# Side-chain choices in a minibinder for 6-carboxy-5,6,7,8-tetrahydropterin synthase

A site that mixes hydrophobic side chains with histidines and charged groups poses a chemical problem: a binder must cover the greasy surface without stripping water from polar groups and leaving them unpaired. The target here, 6-carboxy-5,6,7,8-tetrahydropterin synthase from Actinomycetes, presented such a site across its helices, a strand and neighbouring loops.

Target sequence: MHSITVRHNFETAHRLPHLPGKCESLHGHSWWAAVTLCASELPEDKVVVDFGTVKRLLRGWIDHHLDHGVLLGDGDPLVPVLADHGKVFVMAGWPTVEAVAELLGEVAGKLLSGILDTDEVHVAEVTVTETHLNQAMWRPPATPVPEAGP

Starting minibinder, 93 residues: MILSDKSKEEAIKILEEVMKKPNYIVEVLMRVMGAYSYMVVSPDEILKLFKKGYSVKEALEYFKKEMLREHGRLVEGQKNIEFTLYVIDADKN

Backbone model:
């Protein structure tokens, strides 16, 4: 079993207008993402090369789409207001720390599948920290165990 | 670079070059009410759709359906929704 963790930070504003309190106002954080990739059967030299590529692409994706930008839920009335005034990334649903972790896991999984022709490498875990105070973890869904009938 | 404006032959050439240089990310961009959302797609997945006989437009429609499902609240009732298939250079020196 081989694994690496890609770590990257970004500065991004967001808000959660569906929740009362401080999160209703648009506000910024320093965010930290840690994306763990696992492989069980690859040669070590291939693991290093392929994971390094995903690391570069994931960091590039974050820098291109999230860093120095704004995350808004697709139901947020600020979407049309801000769209022409900066880097706005629109998420399905509200941009909670948990939703950002899921987003990064999906991105990393797609990047990985674009580089490797094998199911032996996968995204194992994504941890997102919104400052040092709030953290979420996402894991891909487990494969269901087959059962006979209902 | 925009792929969705290309012929199938041109798009294949671009995607083959993209796969040679692992600096590139291929995405679907959705624009609605001035806002943008992005979905990463595998260049290999696009090439497989082409092998199955999809045109560039049909491949874009395949991915568009997934994005519309994800963004139901944003797209509900909207008529001016644009989709673009695109290549980003993630290069770092």
């Amino acid at each position: 079993m081989h694994s690496i963790t890609v770590r990257h930070n970004f500065e991004t504003a967001h808000r959660l207008p569906h929740l009362p309190g401080k999160c209703e106002s648009l506000h910024g954080h320093s965010w930290w993402a840690a994306v763990t990739l696992c492989a069980s059967e690859l040669p070590e030299d291939k693991v290093v090369v392929d994971f390094g590529t995903v690391k570069r692409l994931l960091r590039g994706w974050i820098d291109h789409h999230l860093d120095h930008g704004v995350l808004l839920g697709d139901g947020d009335p600020l979407v049309p207001v801000l769209a022409d005034h900066g880097k706005v990334f629109v998420m399905a649903g509200w941009p909670t720390v948990e939703a950002v972790a899921e987003l990064l896991g999906e991105v990393a999984g797609k990047l990985l599948s674009g580089i490797l022709d094998t199911d032996e490498v996968h995204v194992a875990e994504v941890t997102v920290t919104e400052t040092h105070l709030n953290q979420a973890m996402w894991r891909p869904p487990a494969t269901p165990v087959p059962e006979a009938g209902p | 670079m925009i792929l969705s404006d290309k012929s199938k032959e041109e798009a294949i050439k671009i995607l083959e070059e993209v796969m040679k240089k692992p600096n590139y990310i291929v995405e679907v961009l959705m624009r609605v009410m001035g806002a943008y959302s992005y979905m990463v797609v595998s260049p290999d997945e696009i090439l497989k759709l082409f092998k199955k006989g999809y045109s560039v437009k049909e491949a874009l429609e395949y991915f568009k359906k997934e994005m519309l499902r994800e963004h139901g609240r944003l797209v509900e009732g909207q008529k001016n929704i644009e989709f673009t298939l695109y290549v980003i250079d993630a290069d770092k020196n």

No experiment stands behind the structures or binding outcomes described here; all are computed predictions. Each mutant was made from, and compared with, the best design so far, called the reference.

## 1. Y24F and I25L

Binder Tyr24 and Ile25 lay in the first strand, with unknown contacts because the starting design could not be placed reliably on the target. The Y24F/I25L mutant was predicted to bind less strongly than the reference. It too lacked a dependable pose, so the cost of removing a hydroxyl and moving a branch point went unexplained.

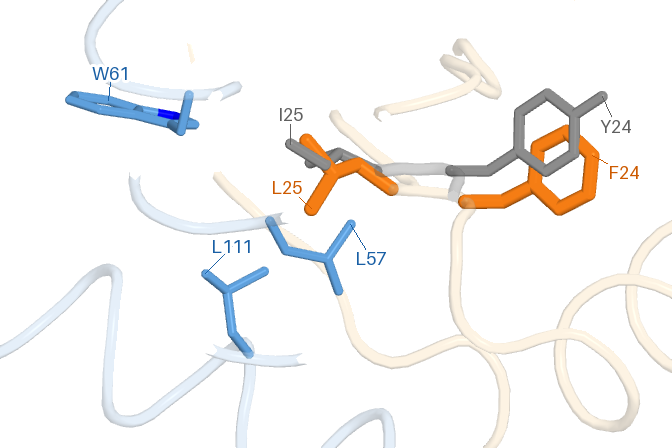
Y24F and I25L, with old side chains gray, new ones orange, and target Leu57, Trp61 and Leu111 blue. Only one of the repeated predictions is pictured each time, with dashes for its possible hydrogen bonds; the text counts only contacts that most of the models share.

## 2. V40L and H71F

V40L lengthened a side chain in the binder's second strand, and H71F made a loop residue nonpolar. In the prediction, the pair seemed to hurt binding. No trustworthy contacts emerged to suggest why.

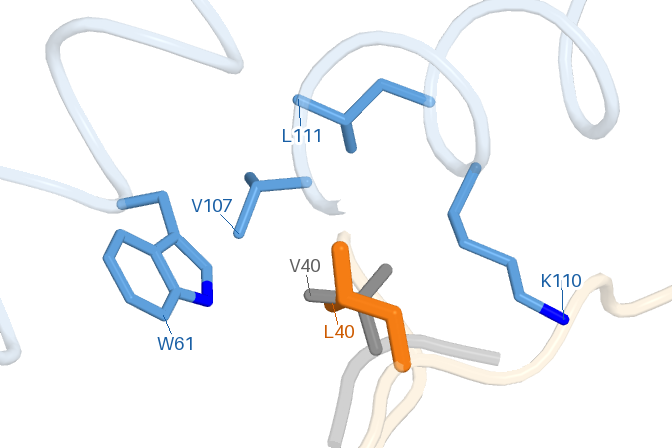
V40L with target Trp61, Val107, Lys110 and Leu111.

## 3. I25F and H71K

I25F put an aromatic ring on the binder's first strand, while H71K gave the loop a flexible cation. If tested, this mutant would be expected to come out about level with the reference. Its placement remained uncertain, and neither mutation was kept.

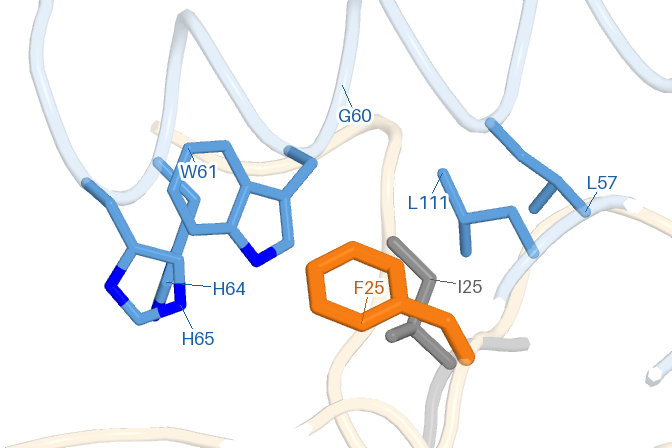
I25F with target Leu57, Trp61, His65 and Leu111.

## 4. I88V

I88V removed one carbon from a side chain in the binder's third strand. This mutation was predicted to make binding weaker. Without a reliable complex, the loss could not be traced to a contact.

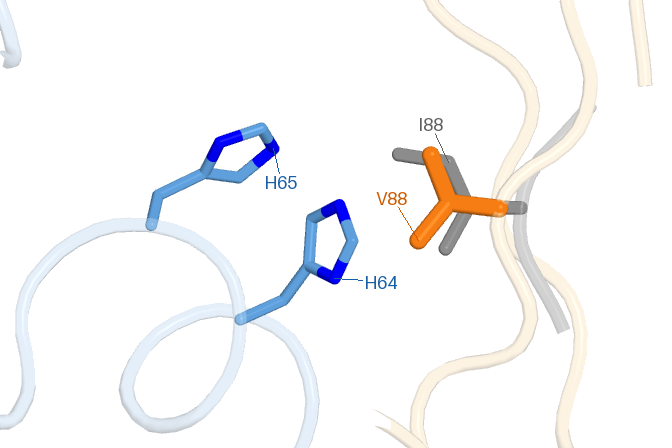
I88V with target His64 and His65.

## 5. S37Y and V40F

S37Y and V40F replaced two small residues of the binder's second strand with aromatics. The mutant was computed to bind less strongly than the reference, still the starting design. Its pose was unresolved, and neither ring could be blamed individually.

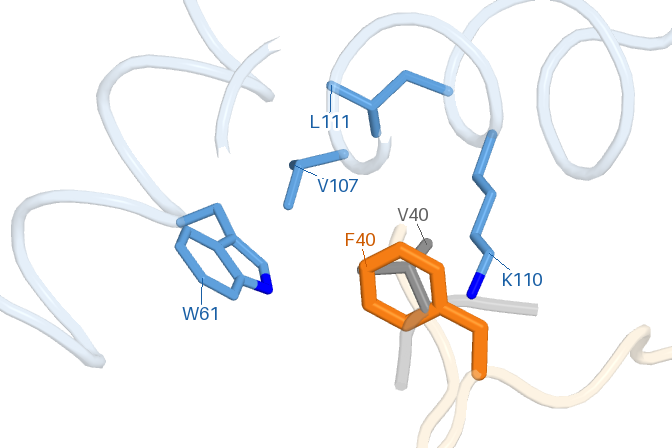
V40F with target Trp61, Val107, Lys110 and Leu111.

## 6. N23K and I88Y

N23K added a charge to a binder loop, and I88Y placed a phenol on the third strand; neither old residue had known contacts. The pair appeared to help predicted binding greatly, and the mutant became the reference.

The binder now adopted a defined pose. Its Tyr88 lay against target His64 and hydrogen-bonded to target His65, whereas its Lys23 only grazed target Leu57. A ring bearing a hydroxyl suits a pair of histidines, making tyrosine the more plausible contributor, although the mutations were never separated.

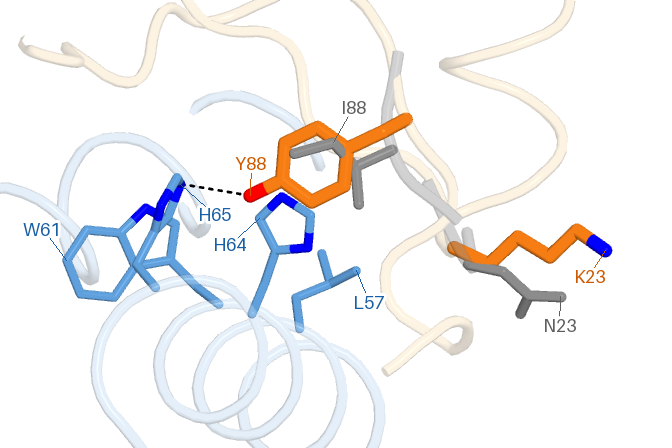
N23K and I88Y with target Leu57, Trp61, His64 and His65.

## 7. V40M and H71Q

V40M replaced a valine nestled against target Trp61, Val107, Lys110 and Leu111. H71Q replaced a histidine that hydrogen-bonded to target Asp74 and touched target Ala92. The mutant was expected to come out behind the reference.

Binder Met40 retained only target Trp61 and Leu111, and binder Gln71 found no lasting partner. Binder Ile25 also lost target Leu111, although binder Asp91 gained a salt bridge to target Arg56. Poorer packing, the lost hydrogen bond, or both may have been responsible.

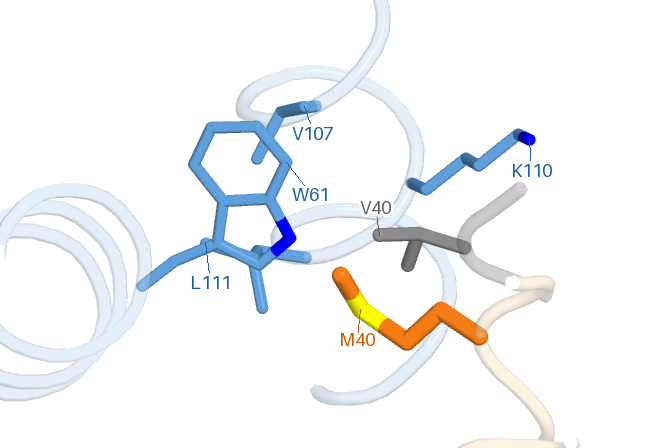
V40M with target Trp61, Val107, Lys110 and Leu111.

## 8. I25F

I25F, now made alone, altered an isoleucine in contact with target Leu57, Trp61 and Leu111. Adding it to the binder was predicted to weaken binding.

The ring kept the latter two contacts but lost target Leu57. New contacts from binder Pro22 to target Ile115, and from binder Ala90 and Asp91 to target Arg56, did not compensate. A flat ring probably fitted this patch less well than a branched chain. The neutral result for mutant 3 had involved a second mutation and no settled pose.

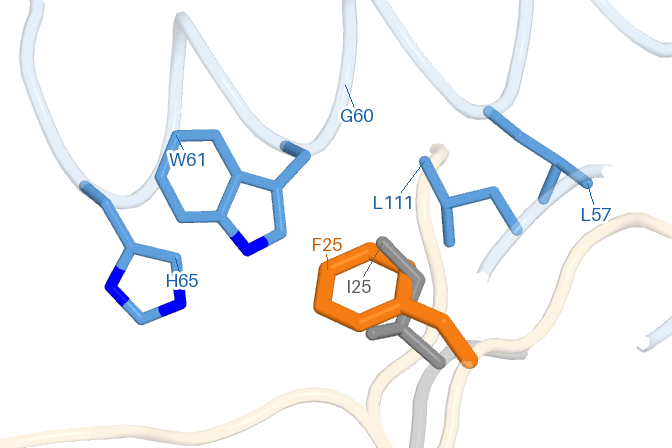
I25F with target Leu57, Gly60, Trp61, His65 and Leu111.

## 9. E45R

E45R reversed a charge in the binder's second helix, where Glu45 formed a salt bridge with target Lys110 and touched target Pro150. The mutant was predicted to bind about as strongly as the reference and was not kept.

Arginine preserved the proline contact but lost the bridge, while binder Asp91 paired with target Arg56. The bridges may have offset each other, or the original may have contributed little.

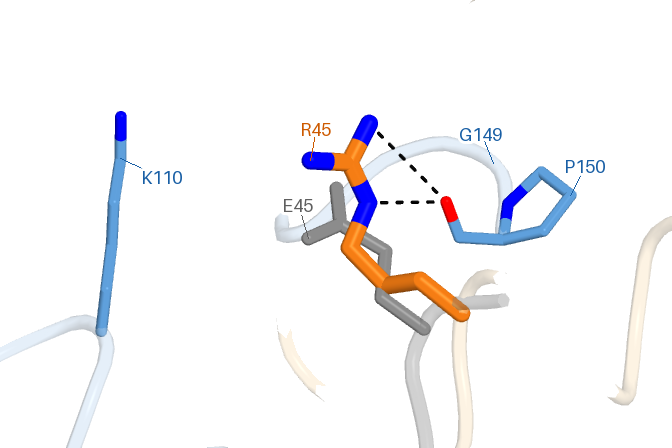
E45R with target Lys110, Gly149 and Pro150.

## 10. A35L and H71S

A35L enlarged a second-strand alanine that only brushed target Val79, Ala83 and Val90. H71S removed the ring that met target Asp74 and Ala92. In the model, the pair seemed to hurt binding.

Binder Leu35 settled against target Val79, but binder Ser71 held no stable contact, and binder Leu74 lost target Asp74. Loosening of this loop may have outweighed the added packing, though the leucine could also have been unfavorable.

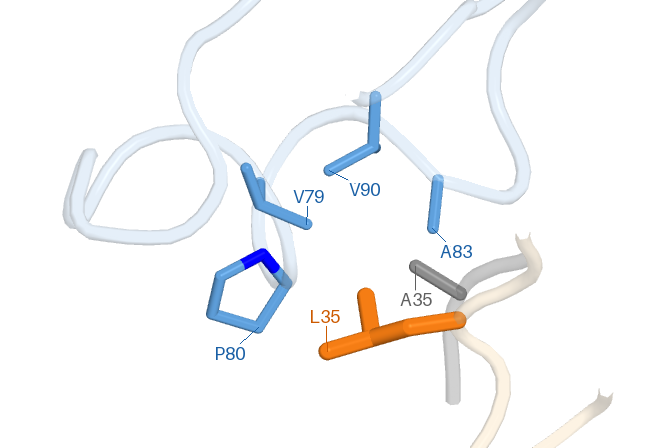
A35L with target Val79, Pro80, Ala83 and Val90.

## 11. I25M and Y88M

I25M changed the binder residue facing target Leu57, Trp61 and Leu111, and Y88M changed the one facing target His64 and His65. The prediction put this mutant far behind the reference.

The binder could no longer be placed with confidence. Flexible methionine offers neither isoleucine's branched shape nor tyrosine's ring and hydroxyl, so either substitution could have undermined the interface.

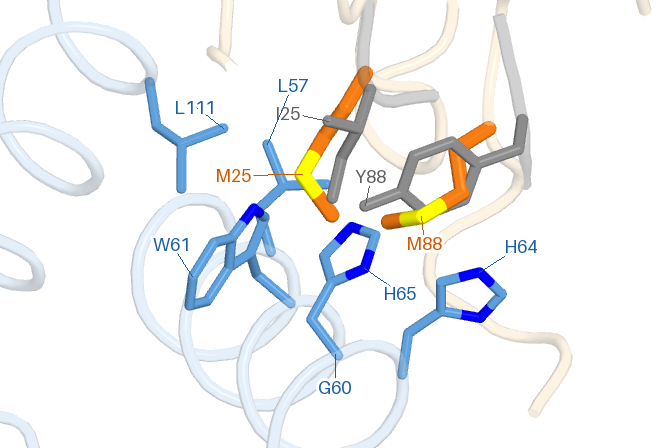
I25M and Y88M with target Leu57, Trp61, His64, His65 and Leu111.

## 12. E70R

E70R reversed a charge in the binder's third helix, where Glu70 made only glancing contact with target Ala92. This single mutation was predicted to make binding much tighter, and it was carried forward.

Binder Arg70 formed a salt bridge with target Glu106, which the old glutamate may have repelled. Binder Tyr36 gained a backbone-to-backbone hydrogen bond with target Val90, and binder Met33 and Ala35 met target Val79 and Val88, respectively, although binder Val40 lost target Leu111. The complementary charge probably helped seat the binder along the target's strand.

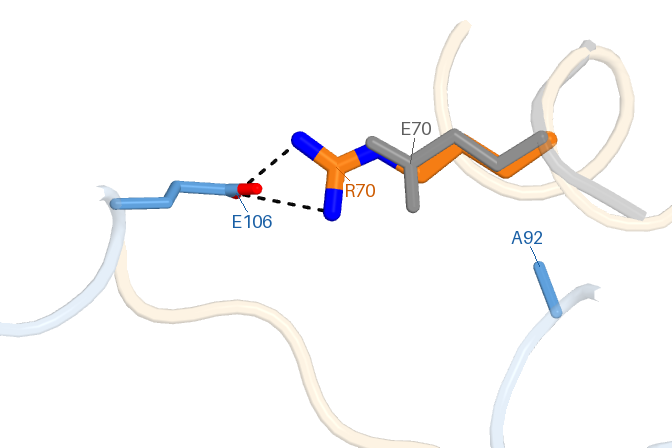
E70R with target Ala92 and Glu106.

## 13. S37V and A90V

S37V replaced a second-strand serine that touched target Val90 and hydrogen-bonded to its backbone. A90V enlarged a loop alanine resting on target Leu57. The mutant was computed to bind more strongly than the reference and replaced it.

Binder Val37 kept the packing without the hydrogen bond, while the binder's own Val90 reached target Arg56, Leu57 and Gly60. Binder Ser42 gained a hydrogen bond to target Ser113, and binder Met33 and Ala35 lost packing contacts. Valine's preference for strands and its broader coverage of the target helix were both plausible causes.

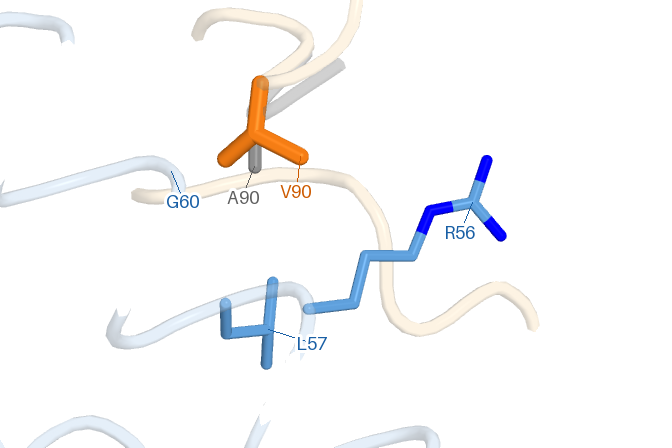
A90V with target Arg56, Leu57 and Gly60.

## 14. R73H and L74A

R73H and L74A shortened two binder loop residues that met target Asp74, the arginine through a salt bridge and the leucine through packing. The pair seemed neutral for predicted binding and was not retained.

Binder His73 had no persistent partner, binder Ala74 still touched the aspartate, and binder Glu45 lost its packing against target Lys110. Neither long loop side chain appeared essential.

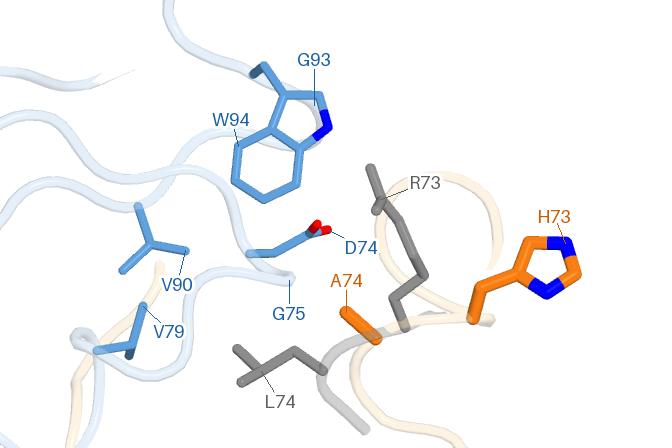
R73H and L74A with target Asp74, Gly75, Gly93 and Trp94.

## 15. R73N

R73N alone removed the binder charge paired with target Asp74. The mutant was expected to finish level with the reference, which stayed in place.

Binder Asn73 rested against the aspartate, and binder Glu45 again lost packing with target Lys110. The loop's salt bridge probably added little, as often happens when water competes for both charges.

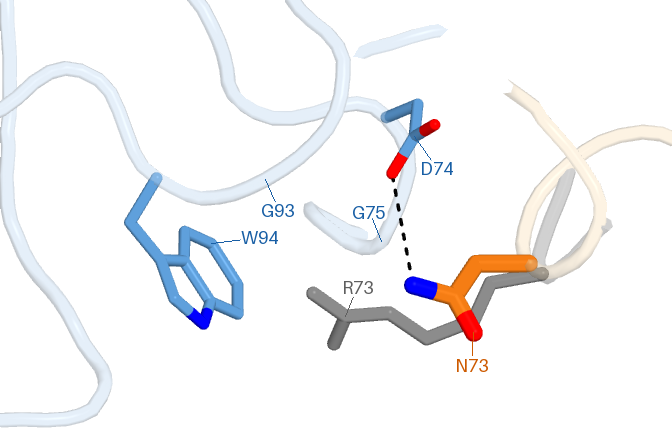
R73N with target Asp74, Gly75, Gly93 and Trp94.

## 16. Y38E and K48R

Y38E replaced a second-strand tyrosine lying against target His65 and Phe89, while K48R changed a second-helix lysine with no regular target contact. Together they were predicted to make binding weaker.

Binder Glu38 touched target Trp61, His65 and Phe89, binder Arg48 remained unengaged, and binder Tyr88 recovered a hydrogen bond to target His65 that had lapsed in the reference. The likeliest cost was placing a carboxylate among aromatic rings, although Y38E was not examined alone.

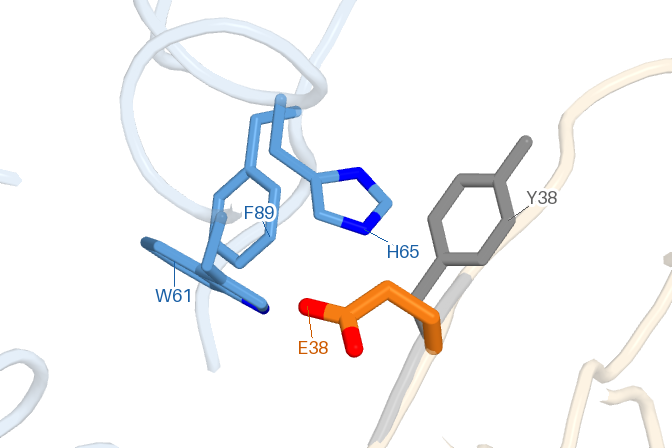
Y38E with target Trp61, His65 and Phe89.

## 17. M19K and H71Y

M19K altered a first-helix methionine that skimmed target Gly114 and Asp117. H71Y replaced the histidine that hydrogen-bonded to target Asp74 and lay against it and target Ala92. The mutant was predicted to bind about as strongly as the reference and was not adopted.

Binder Lys19 formed a salt bridge with target Asp117. Binder Tyr71 lost the hydrogen bond but covered target Asp74, Val90, Met91 and Ala92, while binder Arg73 and Leu74 gained backbone hydrogen bonds with that aspartate. These extra contacts did not explain the unchanged outcome.

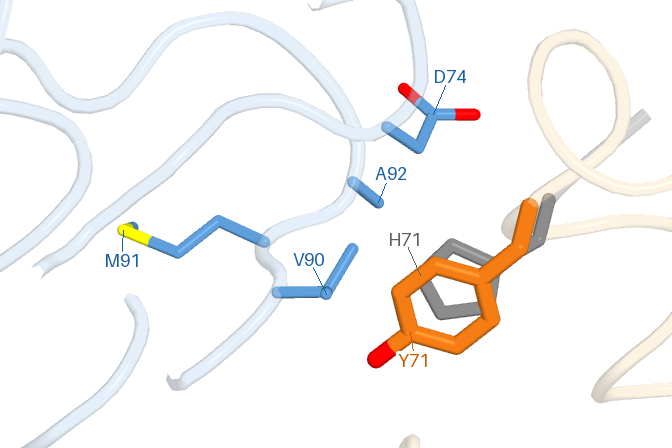
H71Y with target Asp74, Val90, Met91 and Ala92.

## The final design and what the target favors

Mutant 13, carrying N23K, S37V, E70R, I88Y and A90V, was the best overall. Its interface was confidently modelled, and its predicted binding was far better than that of the starting design.

Final sequence: MILSDKSKEEAIKILEEVMKKPKYIVEVLMRVMGAYVYMVVSPDEILKLFKKGYSVKEALEYFKKEMLRRHGRLVEGQKNIEFTLYVYDVDKN

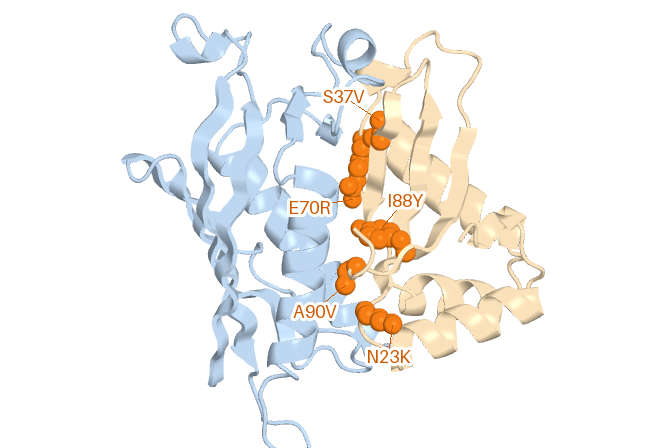
The final complex, with the target pale blue, the binder pale orange, and side chains that differ from the start as orange spheres.

The predictions favored compact, branched binder residues against the target's helices: Ile25 and Val40 around target Trp61, and Val90 beside target Leu57. They also favored binder Tyr88 against target His64, binder Tyr38 against target His65 and Phe89, and binder Val37 on the target's strand. The clearest single gain came from binder Arg70 opposite target Glu106. Binder Glu27, never varied, supplied hydrogen bonds to target Trp61 and His65. The salt bridges from binder positions 45 and 73 appeared dispensable.

In the binder, the predictions argued against phenylalanine at position 25 and, on evidence from paired mutations only, against larger residues at 40, an acid at 38, methionines at 25 and 88, and residues at 71 that let go of target Asp74.